A binder at this site on a nuclear transport factor 2 family protein from Bacillota faced a mixed chemical problem: it had to cover aliphatic and aromatic side chains while accommodating the charged and polar groups lying right beside them. The binder here was a nanobody. Every structure and effect was computed, with nothing measured in a laboratory.

Target sequence: MGRTTQQYKAIEKVIEDYVTGTNGDVDLLKEKVFLPTALINGSPIAELYEIVKERGETHSTGCIDWADIQNGVASLRVLIEDWHGQDYVEYLQLLKENGRWTIISKAFDSYVDTFVI

Starting nanobody, numbered sequentially rather than by an antibody scheme: EVQLVESGGGLVQPGGSLRLSCAASGFHFLFYFMSWVRQAPGKGLEWVATISPSGAGKYYVDSVKGRFTISRDNAKKSLYLQMNSLRAEDTAVYYCARSFNEVRDFSDLNFLDHRGQGTLVTVSS

The two are predicted to dock like this:
Amino acid sequence: MGRTTQQYKAIEKVIEDYVTGTNGDVDLLKEKVFLPTALINGSPIAELYEIVKERGETHSTGCIDWADIQNGVASLRVLIEDWHGQDYVEYLQLLKENGRWTIISKAFDSYVDTFVI
Amino acid sequence: EVQLVESGGGLVQPGGSLRLSCAASGFHFLFYFMSWVRQAPGKGLEWVATISPSGAGKYYVDSVKGRFTISRDNAKKSLYLQMNSLRAEDTAVYYCARSFNEVRDFSDLNFLDHRGQGTLVTVSS
């Protein structure tokens, strides 16, 4: 088990791949981001792969605004901006297996109040 | 092929109730905002209500607030409109419609990219 900063960096890479994948690279989502049995709002993760393929490329951005990492499990809140014109709040559950972090659950809703800094 | 099929319309007296249903197929329902819109005889299309993909965000035109309830069942790919305390001015053809983007009022109607054939609601004494 690495130090917390090393685990956070590994999880950040998964989220970078997640954002890249949802912007139009379904193979990246399948290969590096999601467990094959992952769920999205209680449905099979294939629903996400299919809508990404259907909608095509986009240029959303995302950030982790909250994380809790404990041993081989983690919970994240991720803000997604401008995914095909919509903003989202997403709660992600991650599991570390065989040295790799993957997302096992995504719960999301639309987010109408963009952060004002 | 995207299909939206409305049902549940009919003739009802003022003060009565109806429940409209919409069966959706041919698209990934989970990701779409769903709306009810209506068209009274001789008038343009009017936005009635919208529900967010999760079902948690619900928005209504002022004239139906407190009387109409929008809901969805994502497992069944179905959209509903419970209409209570019906008035003569609610007489219209009601359409189920989808949008990838949020629809919160009449200015957003351009986001509706598919609608069904409609179901007629007649409120008459």
């Amino acid at each position: 088990m690495g130090r917390t900063t090393q685990q956070y960096k590994a999880i950040e890479k998964v989220i970078e791949d997640y954002v890249t994948g949802t912007n139009g690279d379904v193979d990246l989502l399948k290969e590096k981001v999601f467990l094959p049995t992952a769920l999205i709002n209680g449905s099979p993760i294939a629903e996400l792969y299919e809508i990404v393929k259907e909608r095509g490329e986009t240029h959303s951005t995302g950030c982790i605004d909250w994380a809790d990492i404990q041993n081989g499990v983690a919970s994240l809140r991720v803000l997604i901006e401008d995914w095909h014109g919509q903003d989202y709040v997403e709660y992600l559950q991650l599991l570390k297996e065989n040295g790799r972090w993957t997302i096992i659950s995504k719960a999301f809703d639309s987010y109408v109040d963009t952060f004002v800094i | 092929e995207v299909q939206l099929v409305e049902s549940g319309g009919g003739l009802v007296q003022p003060g009565g109730s109806l429940r409209l249903s919409c069966a959706a197929s041919g698209f990934h329902f989970l990701f779409y905002f769903m709306s009810w819109v209506r068209q009274a005889p001789g008038k343009g299309l009017e936005w009635v209500a919208t529900i967010s993909p999760s079902g948690a965000g619900k928005y209504y035109v002022d004239s139906v607030k407190g009387r109409f309830t929008i809901s969805r069942d994502n497992a069944k790919k179905s959209l509903y409109l419970q209409m209570n305390s019906l008035r003569a001015e609610d007489t219209a053809v009601y359409y189920c419609a989808r949008s990838f983007n949020e629809v919160r009022d009449f200015s957003d109607l351009n986001f509706l990219d598919h609608r069904g054939q409609g179901t007629l609601v007649t409120v008459s004494s």

At the start, the nanobody's CDR1 loop lay against the target around I40, E47 and I51, CDR2 met target D109, and CDR3 reached target R55, W83 and H84. Each variant was built on, and compared with, the best design up to that point, called the parent sequence. All edited residues belong to the nanobody.

The first variant was F31→Y/F100→L. F31 had nestled among target I40, E47, L48, I51 and F108, while F100 lay against target I51, R55, W83 and H84. Predicted affinity decreased sharply. The nanobody could no longer be placed reliably on the target, so there were no new contacts to interpret and neither edit could be blamed alone.

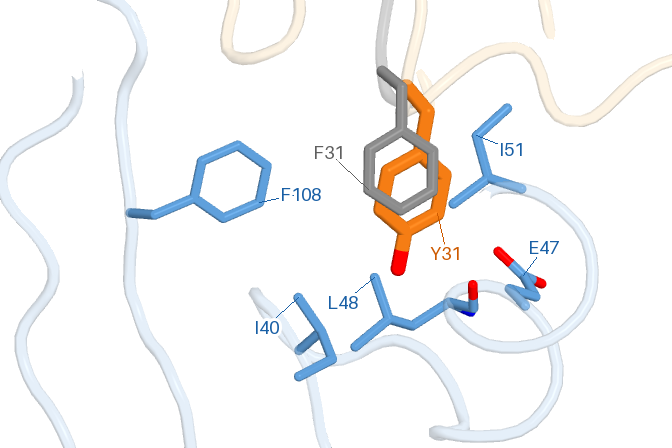
F31→Y, with the old side chain in gray, the new one in orange, and target I40, E47, L48, I51 and F108 in blue. Dashes in these pictures mark polar contacts in a single prediction; the text follows the consensus of the predictions, so the two can differ.

In L30→I/F33→L, the old leucine had touched target I40, and the phenylalanine target Q86 and S110. The pair was predicted to boost binding and entered the parent sequence. I30 reached target E47 as well as I40, whereas L33 only grazed S110. Nanobody H28 gained a hydrogen bond to target E54, and F100 lost target H84. CDR1 may have settled more favorably, though neither edit was isolated.

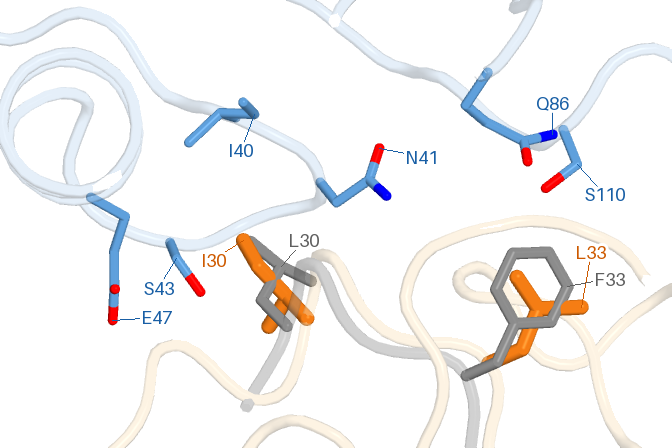
L30→I/F33→L with target I40, E47, Q86 and S110.

F100→W enlarged a ring that now rested on target R55 and W83. Computed binding was essentially unchanged, and the edit was not kept. Tryptophan added contacts with target I51 and H84 and a hydrogen bond to the H84 backbone, suggesting room for a larger ring but no need for one.

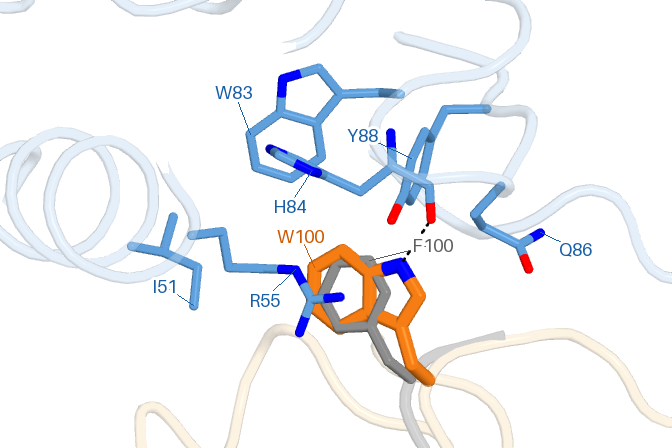
F100→W beside target I51, R55, W83 and H84.

A56→G removed a methyl group from a CDR2 residue that brushed target D109. Predicted affinity increased, and glycine was carried forward. Its contact with D109 was just as faint, so the contacts did not explain the gain. Glycine's wider range of backbone angles may have eased the turn of the loop.

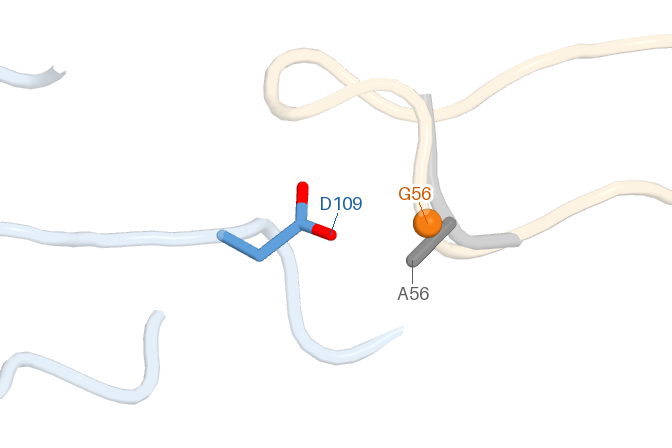
A56→G next to target D109.

F31→Y, on its own, added a hydroxyl to the ring surrounded by target I40, E47, L48, I51 and F108. The predicted effect was strongly negative. Tyrosine kept the hydrophobic neighbors but lost E47 and showed no hydrogen bond to the target. The likely cost was burying a polar group without a partner to replace water.

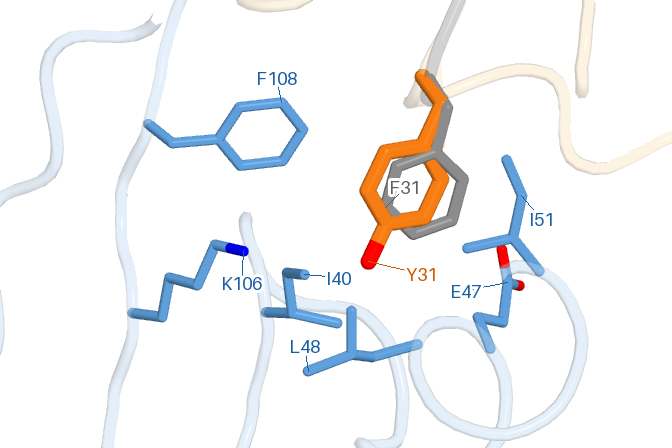
F31→Y among target I40, E47, L48, I51 and F108.

F100→T/E102→L changed two CDR3 residues. F100 had leaned on target R55, W83 and H84, and the E102 backbone had hydrogen-bonded to target Q86. Computed binding went down. T100 only skimmed R55 and H84, while L102 met target G85 without the bond to Q86. Either loss could have contributed.

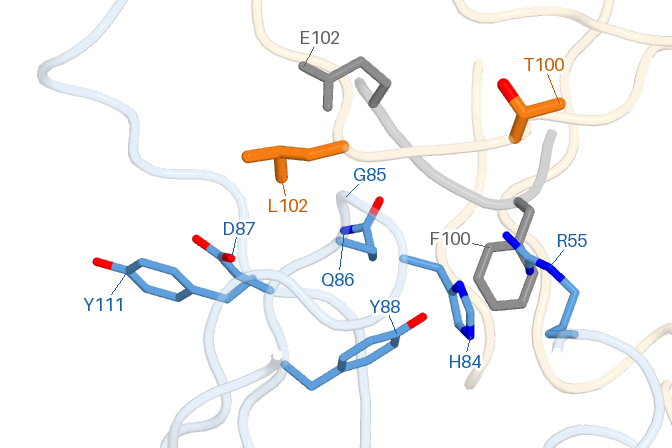
F100→T/E102→L with target R55, H84, G85 and Q86.

Next came N101→T/V103→P, also in CDR3. N101 had hydrogen-bonded to the backbone of target H84, and V103 had lightly touched target Q86, V112 and D113. Computed binding went up, and both edits joined the parent sequence. T101 sat against target G85 and Q86, while P103 made no lasting contact. Threonine's packing, proline's stiffening of the loop, or both may have helped.

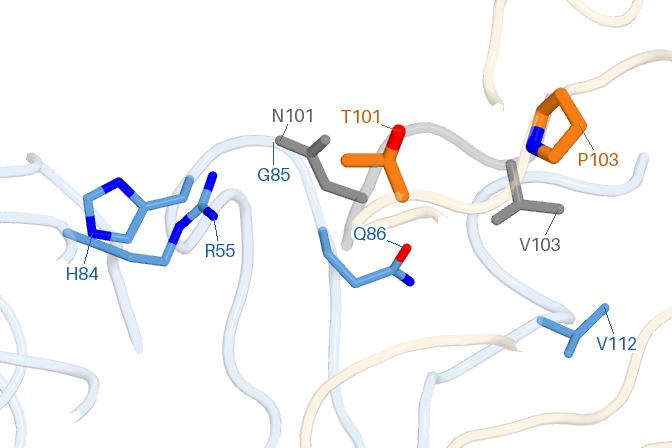
N101→T/V103→P near target H84, G85, Q86 and V112.

I30→P replaced a CDR1 side chain that lay against target E47. It was predicted to diminish binding greatly. Proline had no stable target contact, and its neighbors shifted: nanobody H28 traded its hydrogen bond from target E47 to E50, and F31 lost target L48. Proline, with its restricted backbone and missing amide hydrogen, probably distorted this loop.

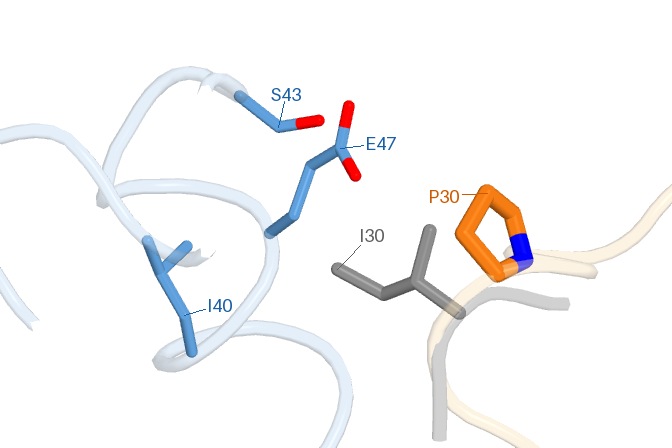
I30→P beside target I40, S43 and E47.

F31→I/T101→L altered the ring held by target I40, E47, L48, I51 and F108, along with the threonine on target G85 and Q86. Predicted affinity decreased. I31 no longer reached L48 or I51, while L101 spread across target R55, W83, H84 and Q86. Incomplete filling of the hydrophobic patch was a plausible cause, although the leucine may have shared responsibility.

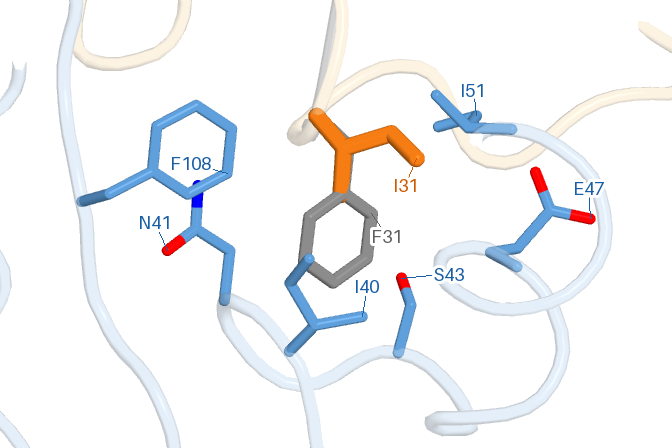
F31→I, with the old binder laid onto the new pose, near target I40, E47, I51 and F108.

Before F100→A/E102→H, the phenylalanine had covered target R55, W83 and H84, and the glutamate had touched target V112 and bonded through its backbone to Q86. The predicted effect was negative. H102 preserved both interactions, but A100 merely grazed target R55, Q86 and Y88, and nanobody T101 slipped off Q86. This pointed toward the missing ring without isolating it.

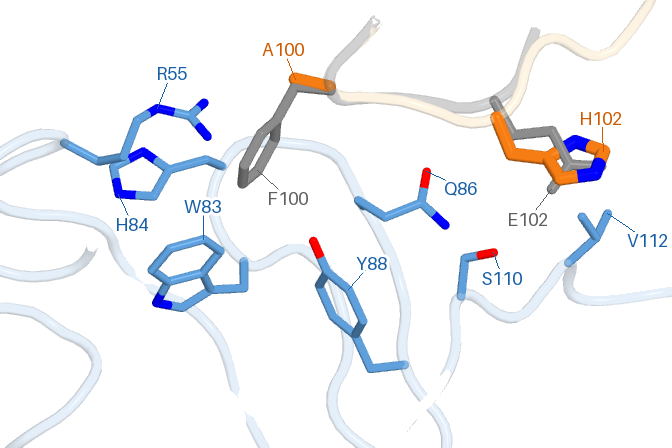
F100→A/E102→H with target R55, W83, H84, Q86 and V112.

P53→R put a long, charged side chain in CDR2, where proline had only brushed target F108, D109 and S110. Computed binding went down. Arginine nevertheless hydrogen-bonded to target Y88 and S110, lay against Y88 and F108, and bonded through its backbone to D109. These gains may not have repaid the cost of confining a flexible, charged group, and nanobody T101 also lost target Q86.

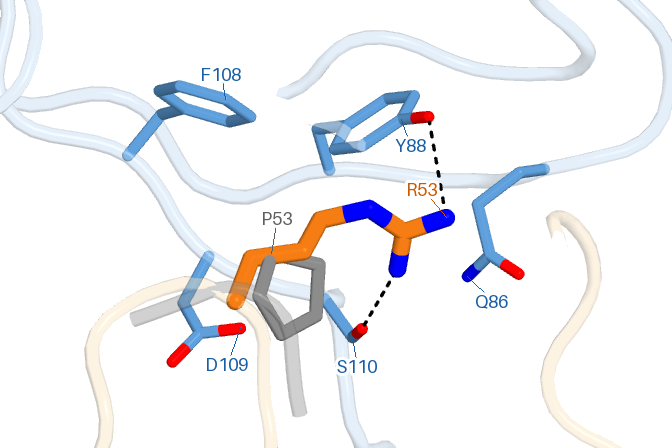
P53→R among target Y88, F108, D109 and S110.

P53→H replaced the same proline at the edge of target F108, D109 and S110. The predicted effect was neutral, so proline stayed. Histidine pressed against those residues and hydrogen-bonded to D109 and the S110 backbone, while nanobody I30 lost target E47. The new bonds perhaps did little more than replace bonds to water.

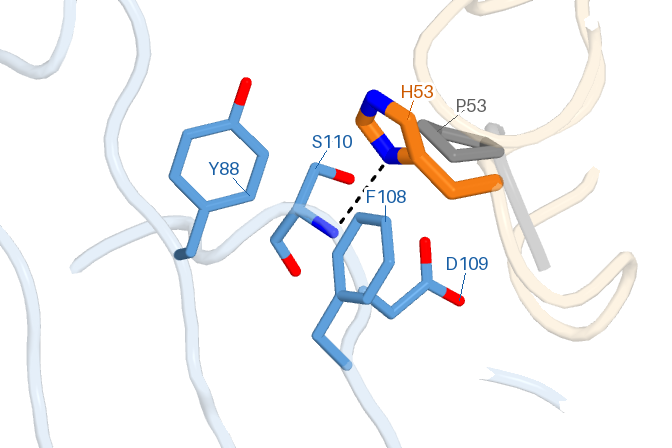
P53→H beside target Y88, F108, D109 and S110.

F100→Y/E102→V added a hydroxyl to the ring on target R55, W83 and H84 and replaced the glutamate that met target Q86 and V112. Computed binding went down steeply. Y100 retained only R55, and V102 kept the backbone bond to Q86 but lost V112. The hydroxyl may have displaced the ring, or the branched valine may have reshaped the loop.

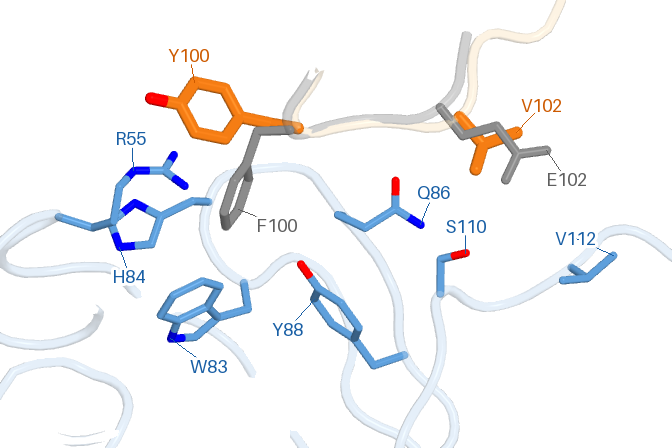
F100→Y/E102→V with target R55, W83, H84, Q86 and V112.

P53→H/F100→W edited both the proline near target F108, D109 and S110 and the ring on target R55, W83 and H84. Predicted affinity held level, leaving the parent sequence in place. Each new residue made much the same contacts as it had alone, with histidine also reaching target Y88. A more extensive interface was evidently not enough to improve the prediction.

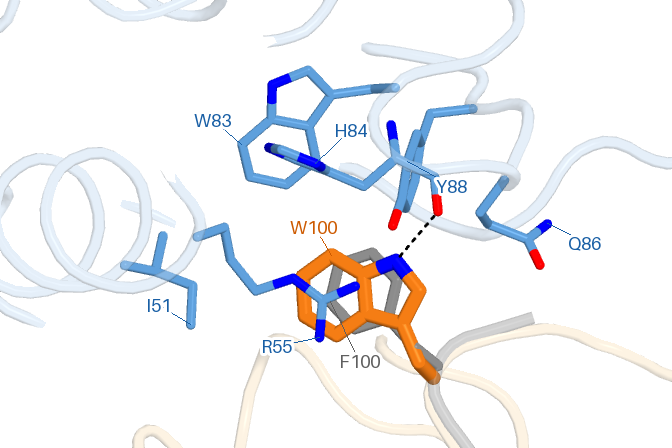
F100→W, from the P53→H/F100→W variant, against target I51, R55, W83 and H84.

F100→W/R104→P enlarged the same ring on target R55, W83 and H84 and replaced a CDR3 arginine that had no persistent partner on the target. Computed binding stayed about the same, and neither edit was kept. Tryptophan again added target I51 and a bond to the H84 backbone, P104 remained out of steady contact, and nanobody T101 lost target Q86. Position 104 seemed to contribute little.

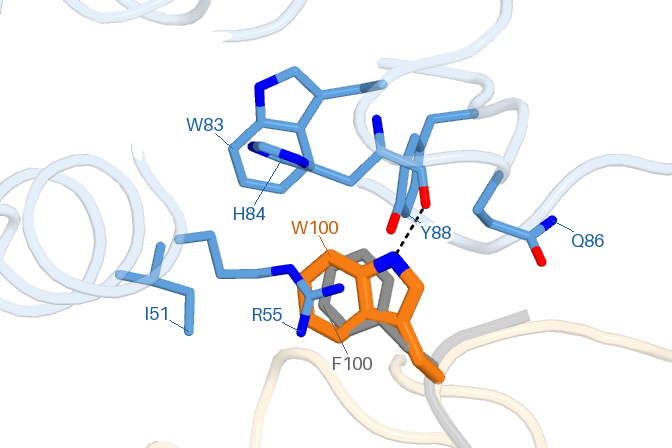
F100→W, from the F100→W/R104→P variant, near target I51, R55, W83 and H84.

In I30→Q/S52→Y, the isoleucine had rested on target E47, and the CDR2 serine had hydrogen-bonded to target D109. The predicted effect was severely negative. No dependable arrangement of the complex emerged, so contacts offered no explanation. Tyrosine may have been too bulky for the serine's place, but a cost from the polar glutamine could not be excluded.

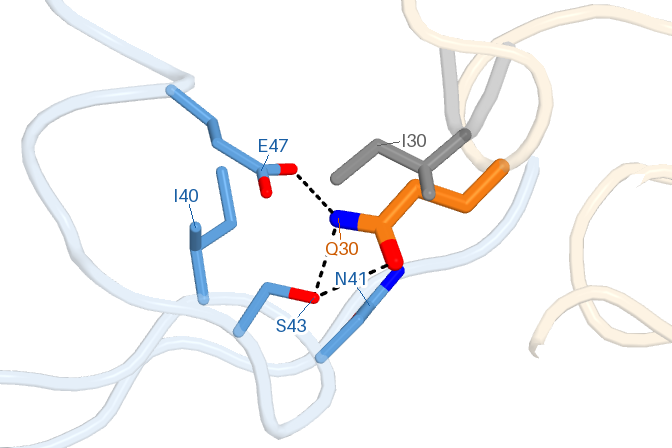
I30→Q beside target I40, N41, S43 and E47.

I30→Y/Y59→L changed the isoleucine on target E47 and a CDR2 tyrosine that skimmed target V112. The pair was predicted to diminish binding. Y30 covered target I40, N41, S43 and F108 and hydrogen-bonded to E47, while nanobody H28 switched its bond from E47 to target E50. L59 only brushed target V112 and T114. The new ring may have competed with H28, though the edits were not separated.

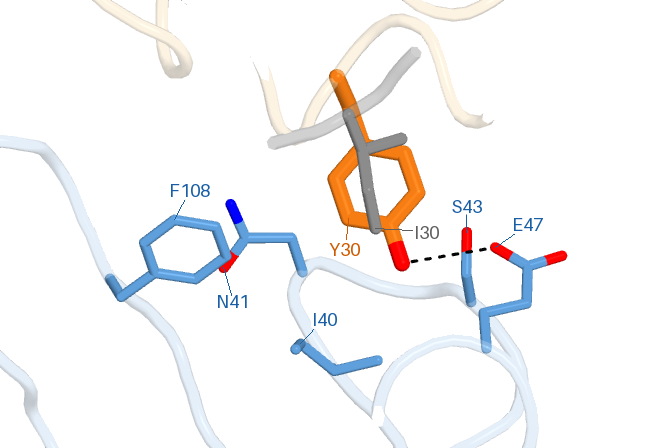
I30→Y among target I40, N41, S43, E47 and F108.

Y32→V/F100→D replaced a CDR1 tyrosine in faint contact with target I51, E54 and R55, and the ring on target R55, W83 and H84. Predicted affinity decreased greatly. D100 formed a salt bridge with R55 but left W83 and H84, and V32 just grazed R55. Nanobody E102 lost its bond to target Q86 and approached the like charge of target D87, while H28 lost its bond to target E47. One ion pair apparently could not make up for removing two aromatic rings.

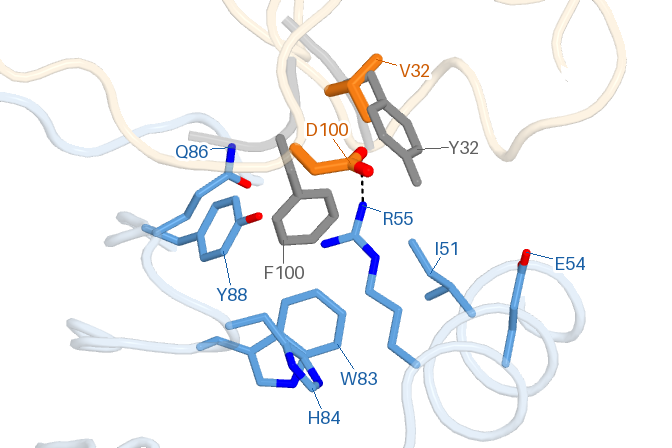
Y32→V/F100→D with target I51, E54, R55, W83 and H84.

The best design overall carried L30→I/F33→L/A56→G/N101→T/V103→P. Its interface was modelled with confidence, and its predicted binding was far stronger than that of the starting nanobody.

Final nanobody: EVQLVESGGGLVQPGGSLRLSCAASGFHFIFYLMSWVRQAPGKGLEWVATISPSGGGKYYVDSVKGRFTISRDNAKKSLYLQMNSLRAEDTAVYYCARSFTEPRDFSDLNFLDHRGQGTLVTVSS

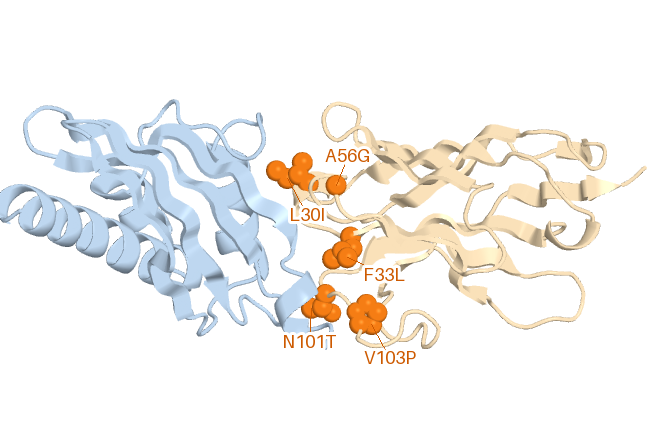
The whole final complex, with the target in pale blue, the nanobody in pale orange, and side chains that differ from the start as orange spheres.

Against this target, the predictions favored two aromatic anchors. Nanobody position 31 was best served by phenylalanine, filling the hydrophobic patch of target I40, L48, I51 and F108. Position 100 suited phenylalanine or tryptophan lying on target R55, W83 and H84. Every variant with another residue there fared worse, although each also carried a second edit.

Around those anchors, the favored design had H28 and I30 meeting target E47, the small polar S52 and S54 hydrogen-bonding to target D109, and T101 and the E102 backbone holding target Q86. Glycine was preferred to alanine at 56, probably for loop shape, while L33 and P103 arrived only as halves of favorable pairs. The predictions argued against a hydroxyl on the ring at 31, proline at 30 and arginine at 53, and less directly against bulky rings at 30 and 52. Extra contacts, hydrogen bonds and even a salt bridge were no guarantee of higher predicted affinity.